# Fitting a minibinder to the loops of a DUF192 protein

A site made mostly of loops poses an awkward chemical problem. Backbone groups, charges and hydrophobic side chains lie close together, and a binder must make up for the water it strips from each polar group. The target here, a DUF192 domain-containing protein from Pseudomonadota, offers such a site to a 64-residue minibinder. All structures and outcomes below come from computation, not from laboratory measurement.

Target sequence: MKKRSSVLRSSIASVLCAAAFSAAAQGGGASLPVAELGAGMYRIEAEVAHTADARQTGLMHRVAMPLHRGMVFVFPEEGAHCMWMRNTHLSLSVAFIDARGKILNIERMAPRTEVNHCAAAPARFALEMNAGWFEERGIAAGALLRGIDRLPAPR

Starting binder: QKIFYFSMPGFEPDKEEYEEFARKLLKSKDEKEFEKLVKEYAEKHDLSEGMFQNFLEQMKKLFL

This is the structural model for those sequences.
């Protein structure tokens, strides 16, 4: 009853989603840590989804994302992780990444679809970028992602 | 045979509980028993019908 205002978190600077940022309830996406990652010559500013709630929400309800921005999911276990685009308006590409930072597979994910996109081999991370981001930069499976050592531990 | 941990949005099962279930799948004698075990586990975790179908598909890929 009285906790409504305490859920209002900074919604903010890191994501350009006009409709999503207008919503009062956006604590998770706006309050996530941001980490710098690298792929080839390209710098990435990734929001870090390292908690169960953040992994479940992902980039849901976002309406825009700058090209250098993304989200990195930190899984507690190495495994066959799947992602989908439920409630997700962005068009995304996902790279599944093993514990050493090697990209295992990359898949395009259409907005608001619920088909599974799964790691091709045991993964510890997933990185979501705007659709086509990897291909347009010549980044493919086998490439090594930099910066994963500095990611917070999963919870 | 190796047991891979599995997750999907909204379903991150306890590791030890999942591994016990996965061992039962590896010992299943046919596809009927396999699917029954998957269904029982999905019901235990209150998976929706759509989540159940996705889960079943992935369990078949991992174990069959």
């Amino acid at each position: 009853m009285k906790k409504r205002s305490s859920v209002l978190r900074s919604s903010i600077a890191s994501v350009l989603c006009a409709a999503a940022f207008s919503a009062a309830a956006q604590g998770g996406g706006a309050s996530l840590p941001v980490a710098e990652l690298g792929a080839g010559m390209y710098r990435i500013e990734a929001e870090v989804a390292h908690t169960a709630d953040a992994r479940q929400t992902g980039l849901m309800h976002r309406v825009a994302m700058p090209l250098h921005r993304g989200m990195v999911f930190v899984f507690p276990e190495e495994g066959a992780h799947c992602m989908w685009m439920r409630n997700t308006h962005l068009s995304l590409s996902v790279a599944f990444i093993d514990a050493r930072g090697k990209i295992l597979n990359i898949e395009r994910m259409a907005p608001r679809t619920e088909v599974n996109h799964c790691a091709a081999a045991p993964a510890r991370f997933a990185l979501e970028m705007n659709a086509g981001w990897f291909e347009e930069r010549g980044i493919a499976a086998g490439a090594l992602l930099r910066g994963i050592d500095r990611l917070p531990a999963p919870r | 045979q190796k047991i891979f941990y599995f997750s999907m949005p909204g379903f991150e099962p306890d590791k030890e509980e999942y591994e016990e279930f996965a061992r039962k799948l590896l010992k299943s004698k046919d596809e009927k028993e396999f699917e029954k075990l998957v269904k029982e586990y999905a019901e235990k975790h209150d998976l929706s019908e759509g989540m159940f179908q996705n889960f079943l598909e992935q369990m078949k890929k991992l174990f069959l």

Each trial makes one change to the running best, which is initially the starting binder.

## The binder's loop and helix 3

Trial 1. Binder Ser7 hydrogen-bonds to target His81 and pairs its backbone with that of Cys82. What does changing Ser7 to Trp do?

Result: Predicted affinity falls sharply, and the variant cannot be placed reliably on the target. An indole is probably too bulky where the two backbones run so close.

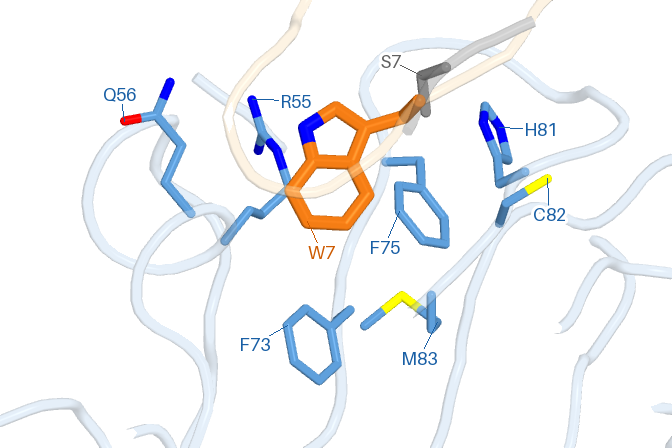
Ser7 to Trp, with the old side chain gray, the new one orange and target residues, including Phe75, His81 and Cys82, blue. Throughout, dashed lines are the polar contacts of just the one model drawn; the text counts only contacts that most of the models share.

Trial 2. In the same loop, Glu12 forms a salt bridge with target Arg55. How does Glu12 to Ser fare?

Result: The change is predicted to be damaging, and the binding mode becomes uncertain. Short, neutral serine presumably cannot replace the charge pair.

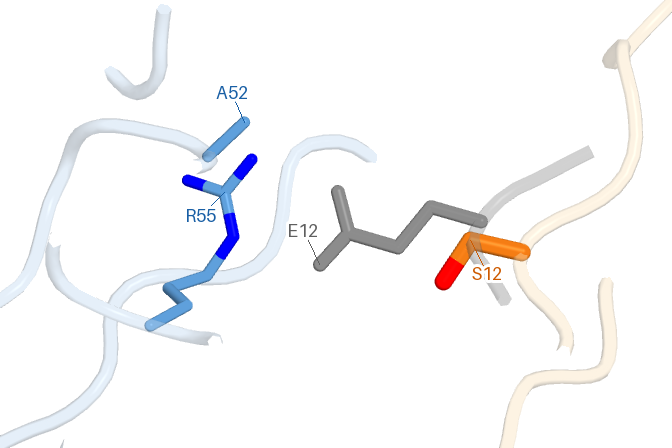
Glu12 to Ser, beside target Ala52 and Arg55.

Trial 3. On binder helix 3, Gln58 rests against target Cys82 and Cys118. What follows from Gln58 to Lys?

Result: Predicted affinity is lower, with no dependable model of the complex. A long, charged side chain may be hard to accommodate beside these cysteines.

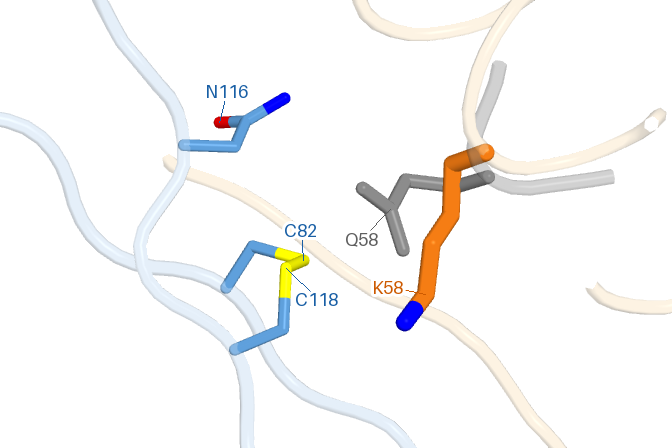
Gln58 to Lys, near target Cys82, Asn116 and Cys118.

Trial 4. What if Gln58 to Leu presents a hydrophobic group to the same cysteines?

Result: Predicted affinity falls, and the binder's position is again unclear. Since an uncharged replacement also suffers, size or shape may be the difficulty.

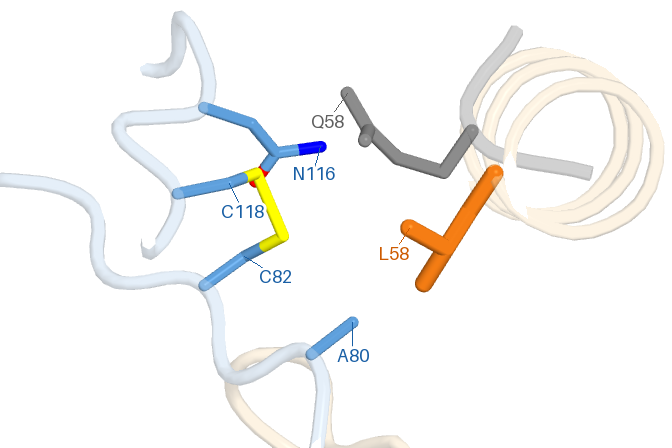
Gln58 to Leu, near target Ala80, Cys82 and Cys118.

Trial 5. Gly10, in the binder's loop, only grazes target Gln56. What is the effect of Gly10 to Leu?

Result: Leucine is predicted to be damaging, and no trustworthy complex emerges. Glycine allows unusual backbone angles, which this loop may need.

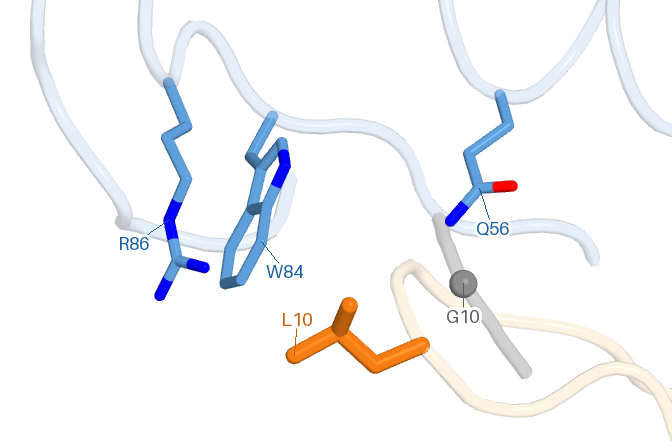
Gly10 to Leu, with target Gln56, Trp84 and Arg86.

## The binder's N-terminal stretch

Trial 6. Binder Tyr5 lies against target Glu77 and His81 and shares a backbone hydrogen bond with Ala80. How does Tyr5 to Val compare?

Result: Valine is predicted to be tolerated, with about the same affinity, so the running best keeps tyrosine. Val5 retains Glu77 and the Ala80 bond but loses His81, while binder Ser7 gains a backbone bond to Ala80. Loss and gain may cancel.

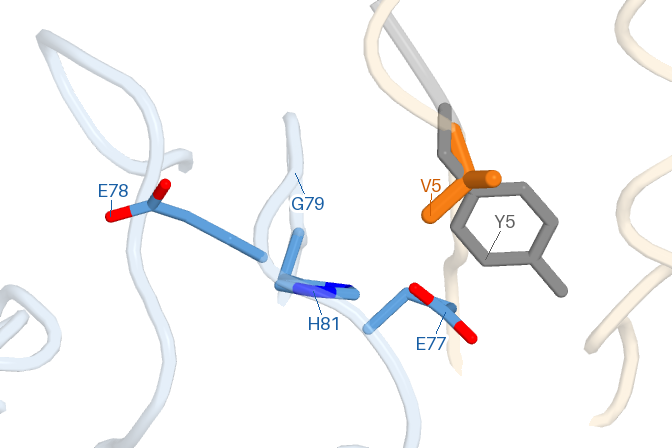
Tyr5 to Val, beside target Glu77 and His81.

Trial 7. Next door, Phe4 leans on target Pro122. What comes of Phe4 to Ile?

Result: Predicted affinity rises, and Ile4 joins the running best. It settles against target Gly79, suggesting that a compact, branched side chain fits this loop better than a flat ring.

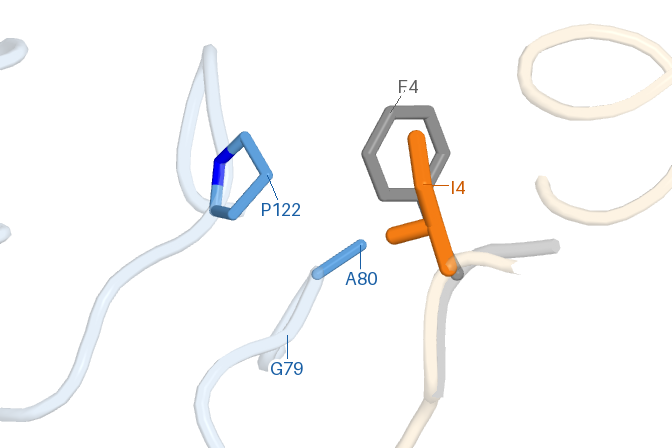
Phe4 to Ile, with target Gly79, Ala80 and Pro122.

## Around target His81, Trp84 and Glu114

Trial 8. Gly50, in binder helix 3, has no consistent contact with the target. What does Gly50 to Thr do?

Result: The change is predicted to be advantageous and is carried forward. Thr50 brushes target Trp84, Arg86 and Glu114, and binder Asn54 gains a hydrogen bond to the Glu114 backbone. The benefit may be indirect, since replacing flexible glycine can steady a helix.

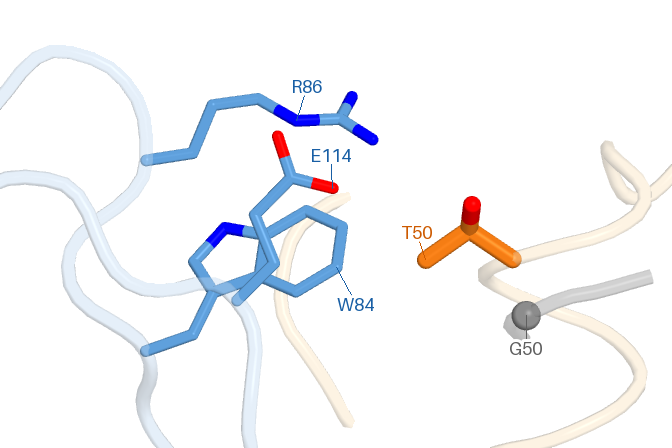
Gly50 to Thr, near target Trp84, Arg86 and Glu114.

Trial 9. Binder Ser7 still bonds to target His81 and the Cys82 backbone. How does Ser7 to Gln, a longer polar residue, fare?

Result: Predicted affinity is much lower. Gln7 keeps the Cys82 bond and meets His81 through packing and a backbone hydrogen bond. However, binder Ile4 loses its contacts with Gly79 and Pro122, and Tyr5 loses His81. The extra bulk seems to displace the neighboring stretch.

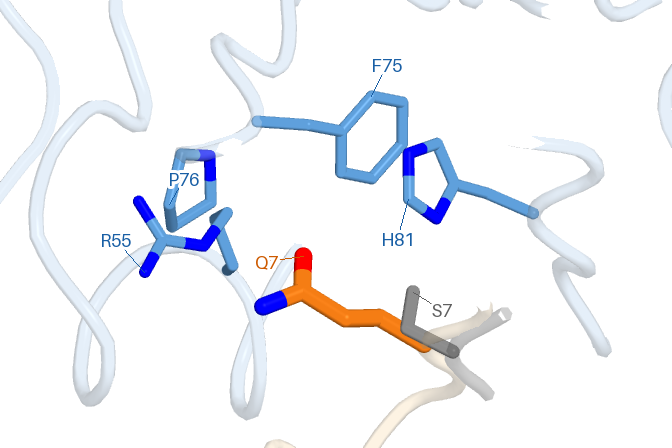
Ser7 to Gln, among target Arg55, Phe75, Pro76 and His81.

Trial 10. On helix 3, Asn54 bonds to the backbone of target Glu114 and touches Asn116. What happens with Asn54 to Arg?

Result: Predicted affinity falls. Arg54 preserves both interactions, though binder Ile4 loses target Pro122. The local contacts do not explain the decline.

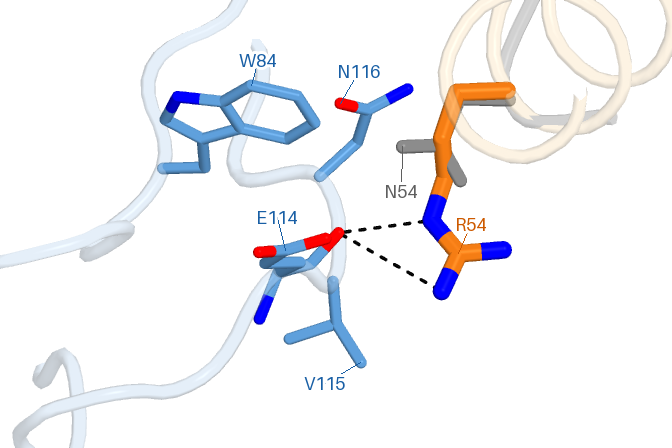
Asn54 to Arg, with target Trp84, Glu114 and Asn116.

## Around target Cys82 and Trp84

Trial 11. Binder Gln58 still meets target Cys82 and Cys118. What does Gln58 to Leu do now that Ile4 and Thr50 are present?

Result: Here it is predicted to be severely damaging. Leu58 retains only Cys82. Binder Ser7 gains backbone bonds to Ala80 and His81, and Pro9 reaches Cys82, but Ile4 leaves Gly79 and Pro122, and Tyr5 leaves His81. Making room for leucine may shift the whole binder.

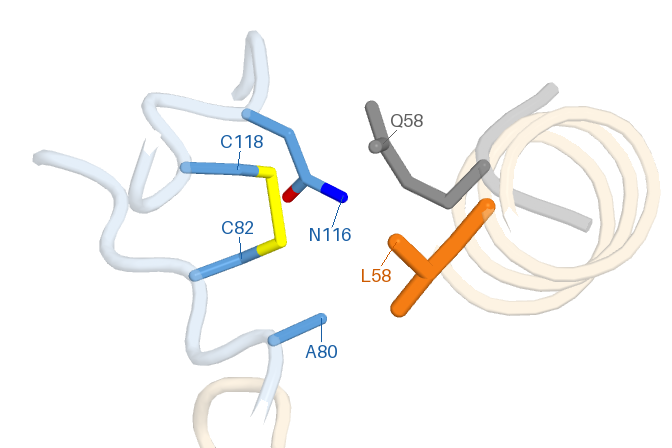
Gln58 to Leu, beside target Cys82, Asn116 and Cys118.

Trial 12. Met51 on helix 3 lies against target Trp84. How does Met51 to Val compare?

Result: Predicted affinity falls steeply. Val51 still touches Trp84, so the contacts offer no explanation. Valine may cover the indole less well than flexible methionine, and it is generally less suited to helices.

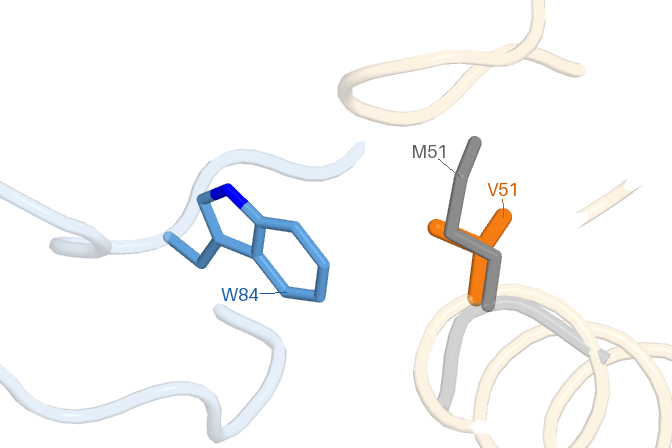
Met51 to Val at target Trp84, with the old binder laid onto the new pose.

Trial 13. Met8, in the binder's loop, makes only glancing contact with target Cys82 and Asn116. What follows from Met8 to Phe?

Result: Predicted affinity is far lower. Phe8 does press against Cys82, but its rigid ring may crowd the interface or strain the loop.

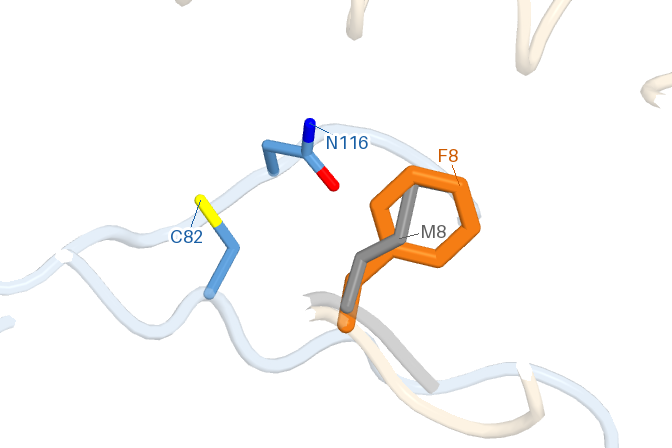
Met8 to Phe, near target Cys82 and Asn116.

Trial 14. Binder Pro9 sits against target Met83 and Trp84. What is the effect of Pro9 to Arg?

Result: Predicted affinity is essentially unchanged, and Pro9 stays. Arg9 keeps both contacts, hydrogen-bonds to the backbones of target Arg55, Gln56, Thr57 and Trp84, and pairs its own backbone with Cys82. Binder Thr50 also packs against Glu114. The costs of dehydrating a charge and losing proline's rigidity may offset these gains.

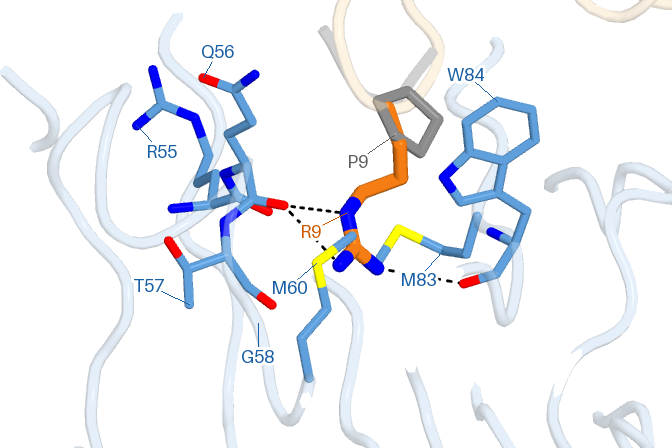
Pro9 to Arg, among target Arg55, Gln56, Thr57, Met83 and Trp84.

Trial 15. In the same loop, Phe6 rests on target Cys82. How does Phe6 to Lys fare?

Result: Lysine is predicted to be highly damaging, leaving no reliable bound arrangement. It probably puts an unpaired charge where the ring provides hydrophobic packing.

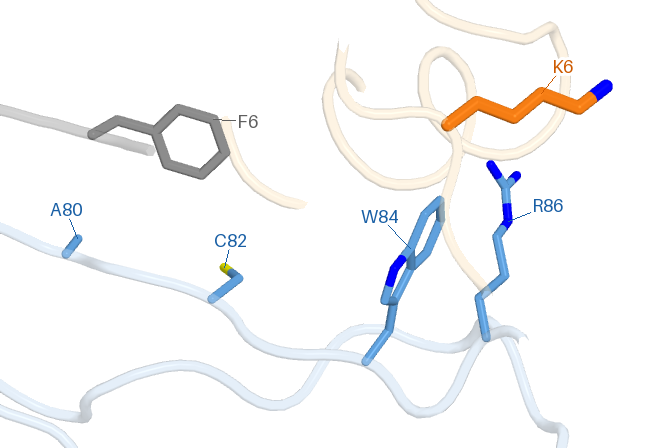
Phe6 to Lys near target Ala80 and Cys82, with the variant laid onto the earlier design's pose.

Trial 16. Binder Gln58 remains against target Cys82 and Cys118. What does Gln58 to Ala do?

Result: Predicted affinity is higher, and Ala58 enters the running best. It makes no persistent target contact, but binder Ser7 gains a backbone bond to Ala80. That bond also appears in variants that do not improve, so the likelier reason is that small, helix-friendly alanine relieves crowding.

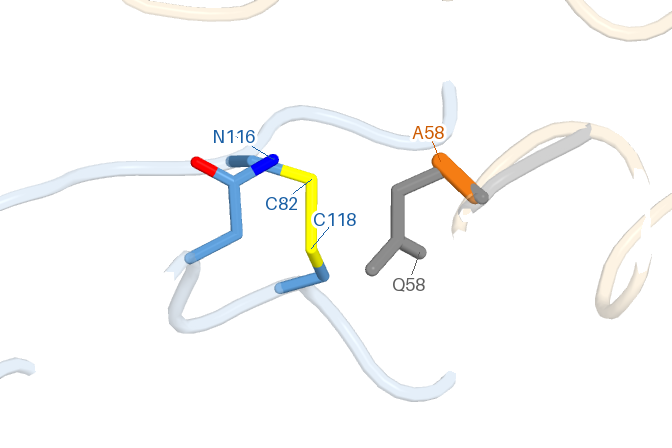
Gln58 to Ala, with target Cys82, Asn116 and Cys118.

## Beside target Glu77

Trial 17. Binder Tyr5 contacts target Glu77 and His81 and bonds to the Ala80 backbone. What comes of Tyr5 to Trp?

Result: Predicted affinity falls. Trp5 keeps all these interactions and adds target Pro76, so the contacts leave the loss unexplained.

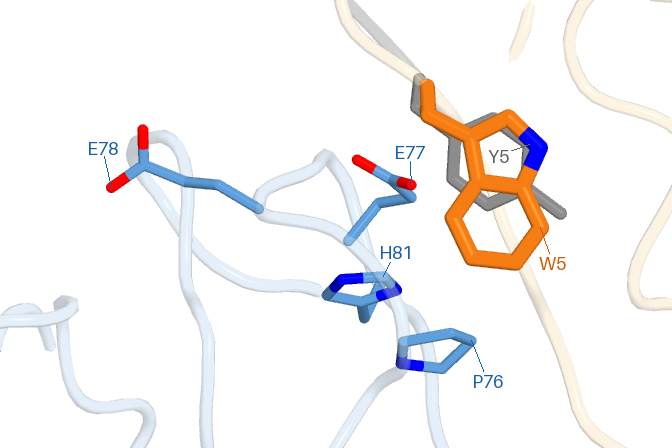
Tyr5 to Trp near target Pro76, Glu77 and His81, with the old binder laid onto the new pose.

Trial 18. Starting from those same tyrosine contacts, what happens with Tyr5 to Pro?

Result: Predicted affinity is much lower. Pro5 keeps Glu77 and the Ala80 bond but loses His81. Binder Ile4 gains Ala80, while Phe6 loses Cys82. Valine also gives up His81 and is tolerated, so proline's constrained backbone is the more probable cause.

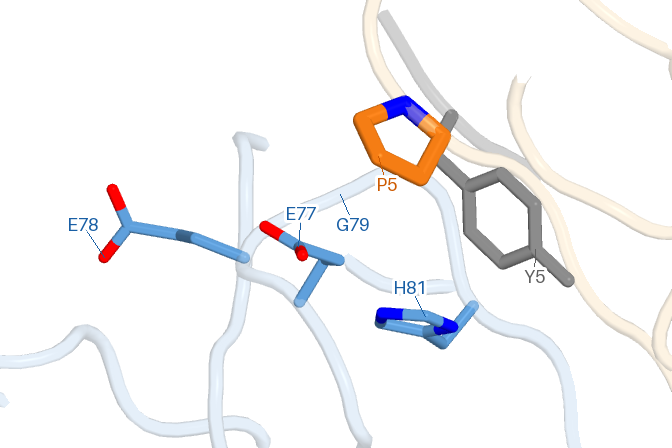
Tyr5 to Pro, beside target Glu77, Gly79 and His81.

## The whole interface

The overall best carries Phe4 to Ile, Gly50 to Thr and Gln58 to Ala. Its predicted affinity is far higher than that of the starting binder, and its interface is modelled with confidence.

Final binder: QKIIYFSMPGFEPDKEEYEEFARKLLKSKDEKEFEKLVKEYAEKHDLSETMFQNFLEAMKKLFL

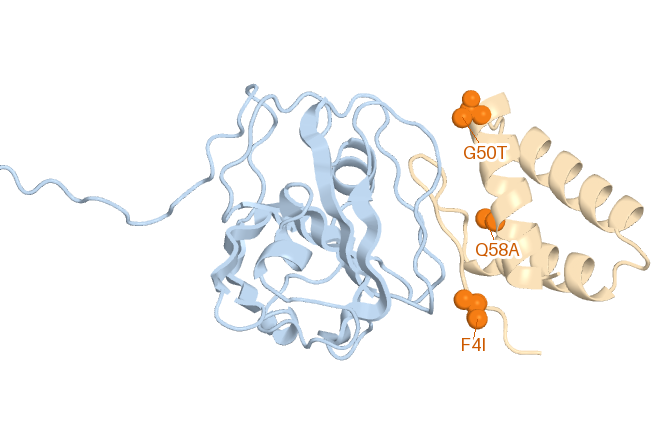
The final complex, with the target pale blue, the binder pale orange and side chains that differ from the start as orange spheres.

The predictions favor a binder loop that pairs its backbone, through positions 5 and 7, with target Ala80 and Cys82. That loop does best with branched Ile4 against Gly79 and Pro122, hydrophobic Phe6 over Ala80 and Cys82, and small, polar Ser7 beside His81. Position 5 accepts tyrosine or valine, and position 9 proline or arginine. Binder Glu12 pairs with target Arg55, while the untested Lys15 and Leu62 meet Glu77 and Ala80.

On helix 3, the predictions favor Thr50, flexible Met51 against target Trp84, Asn54 bonded to the Glu114 backbone, and a small residue at 58. They disfavor added bulk at binder positions 7, 8 and 10, tryptophan or proline at 5, lysine at 6, loss of the charge at 12, valine at 51, arginine at 54, and leucine or lysine at 58. At this site, leaving the backbones room to meet appears to matter more than adding contacts.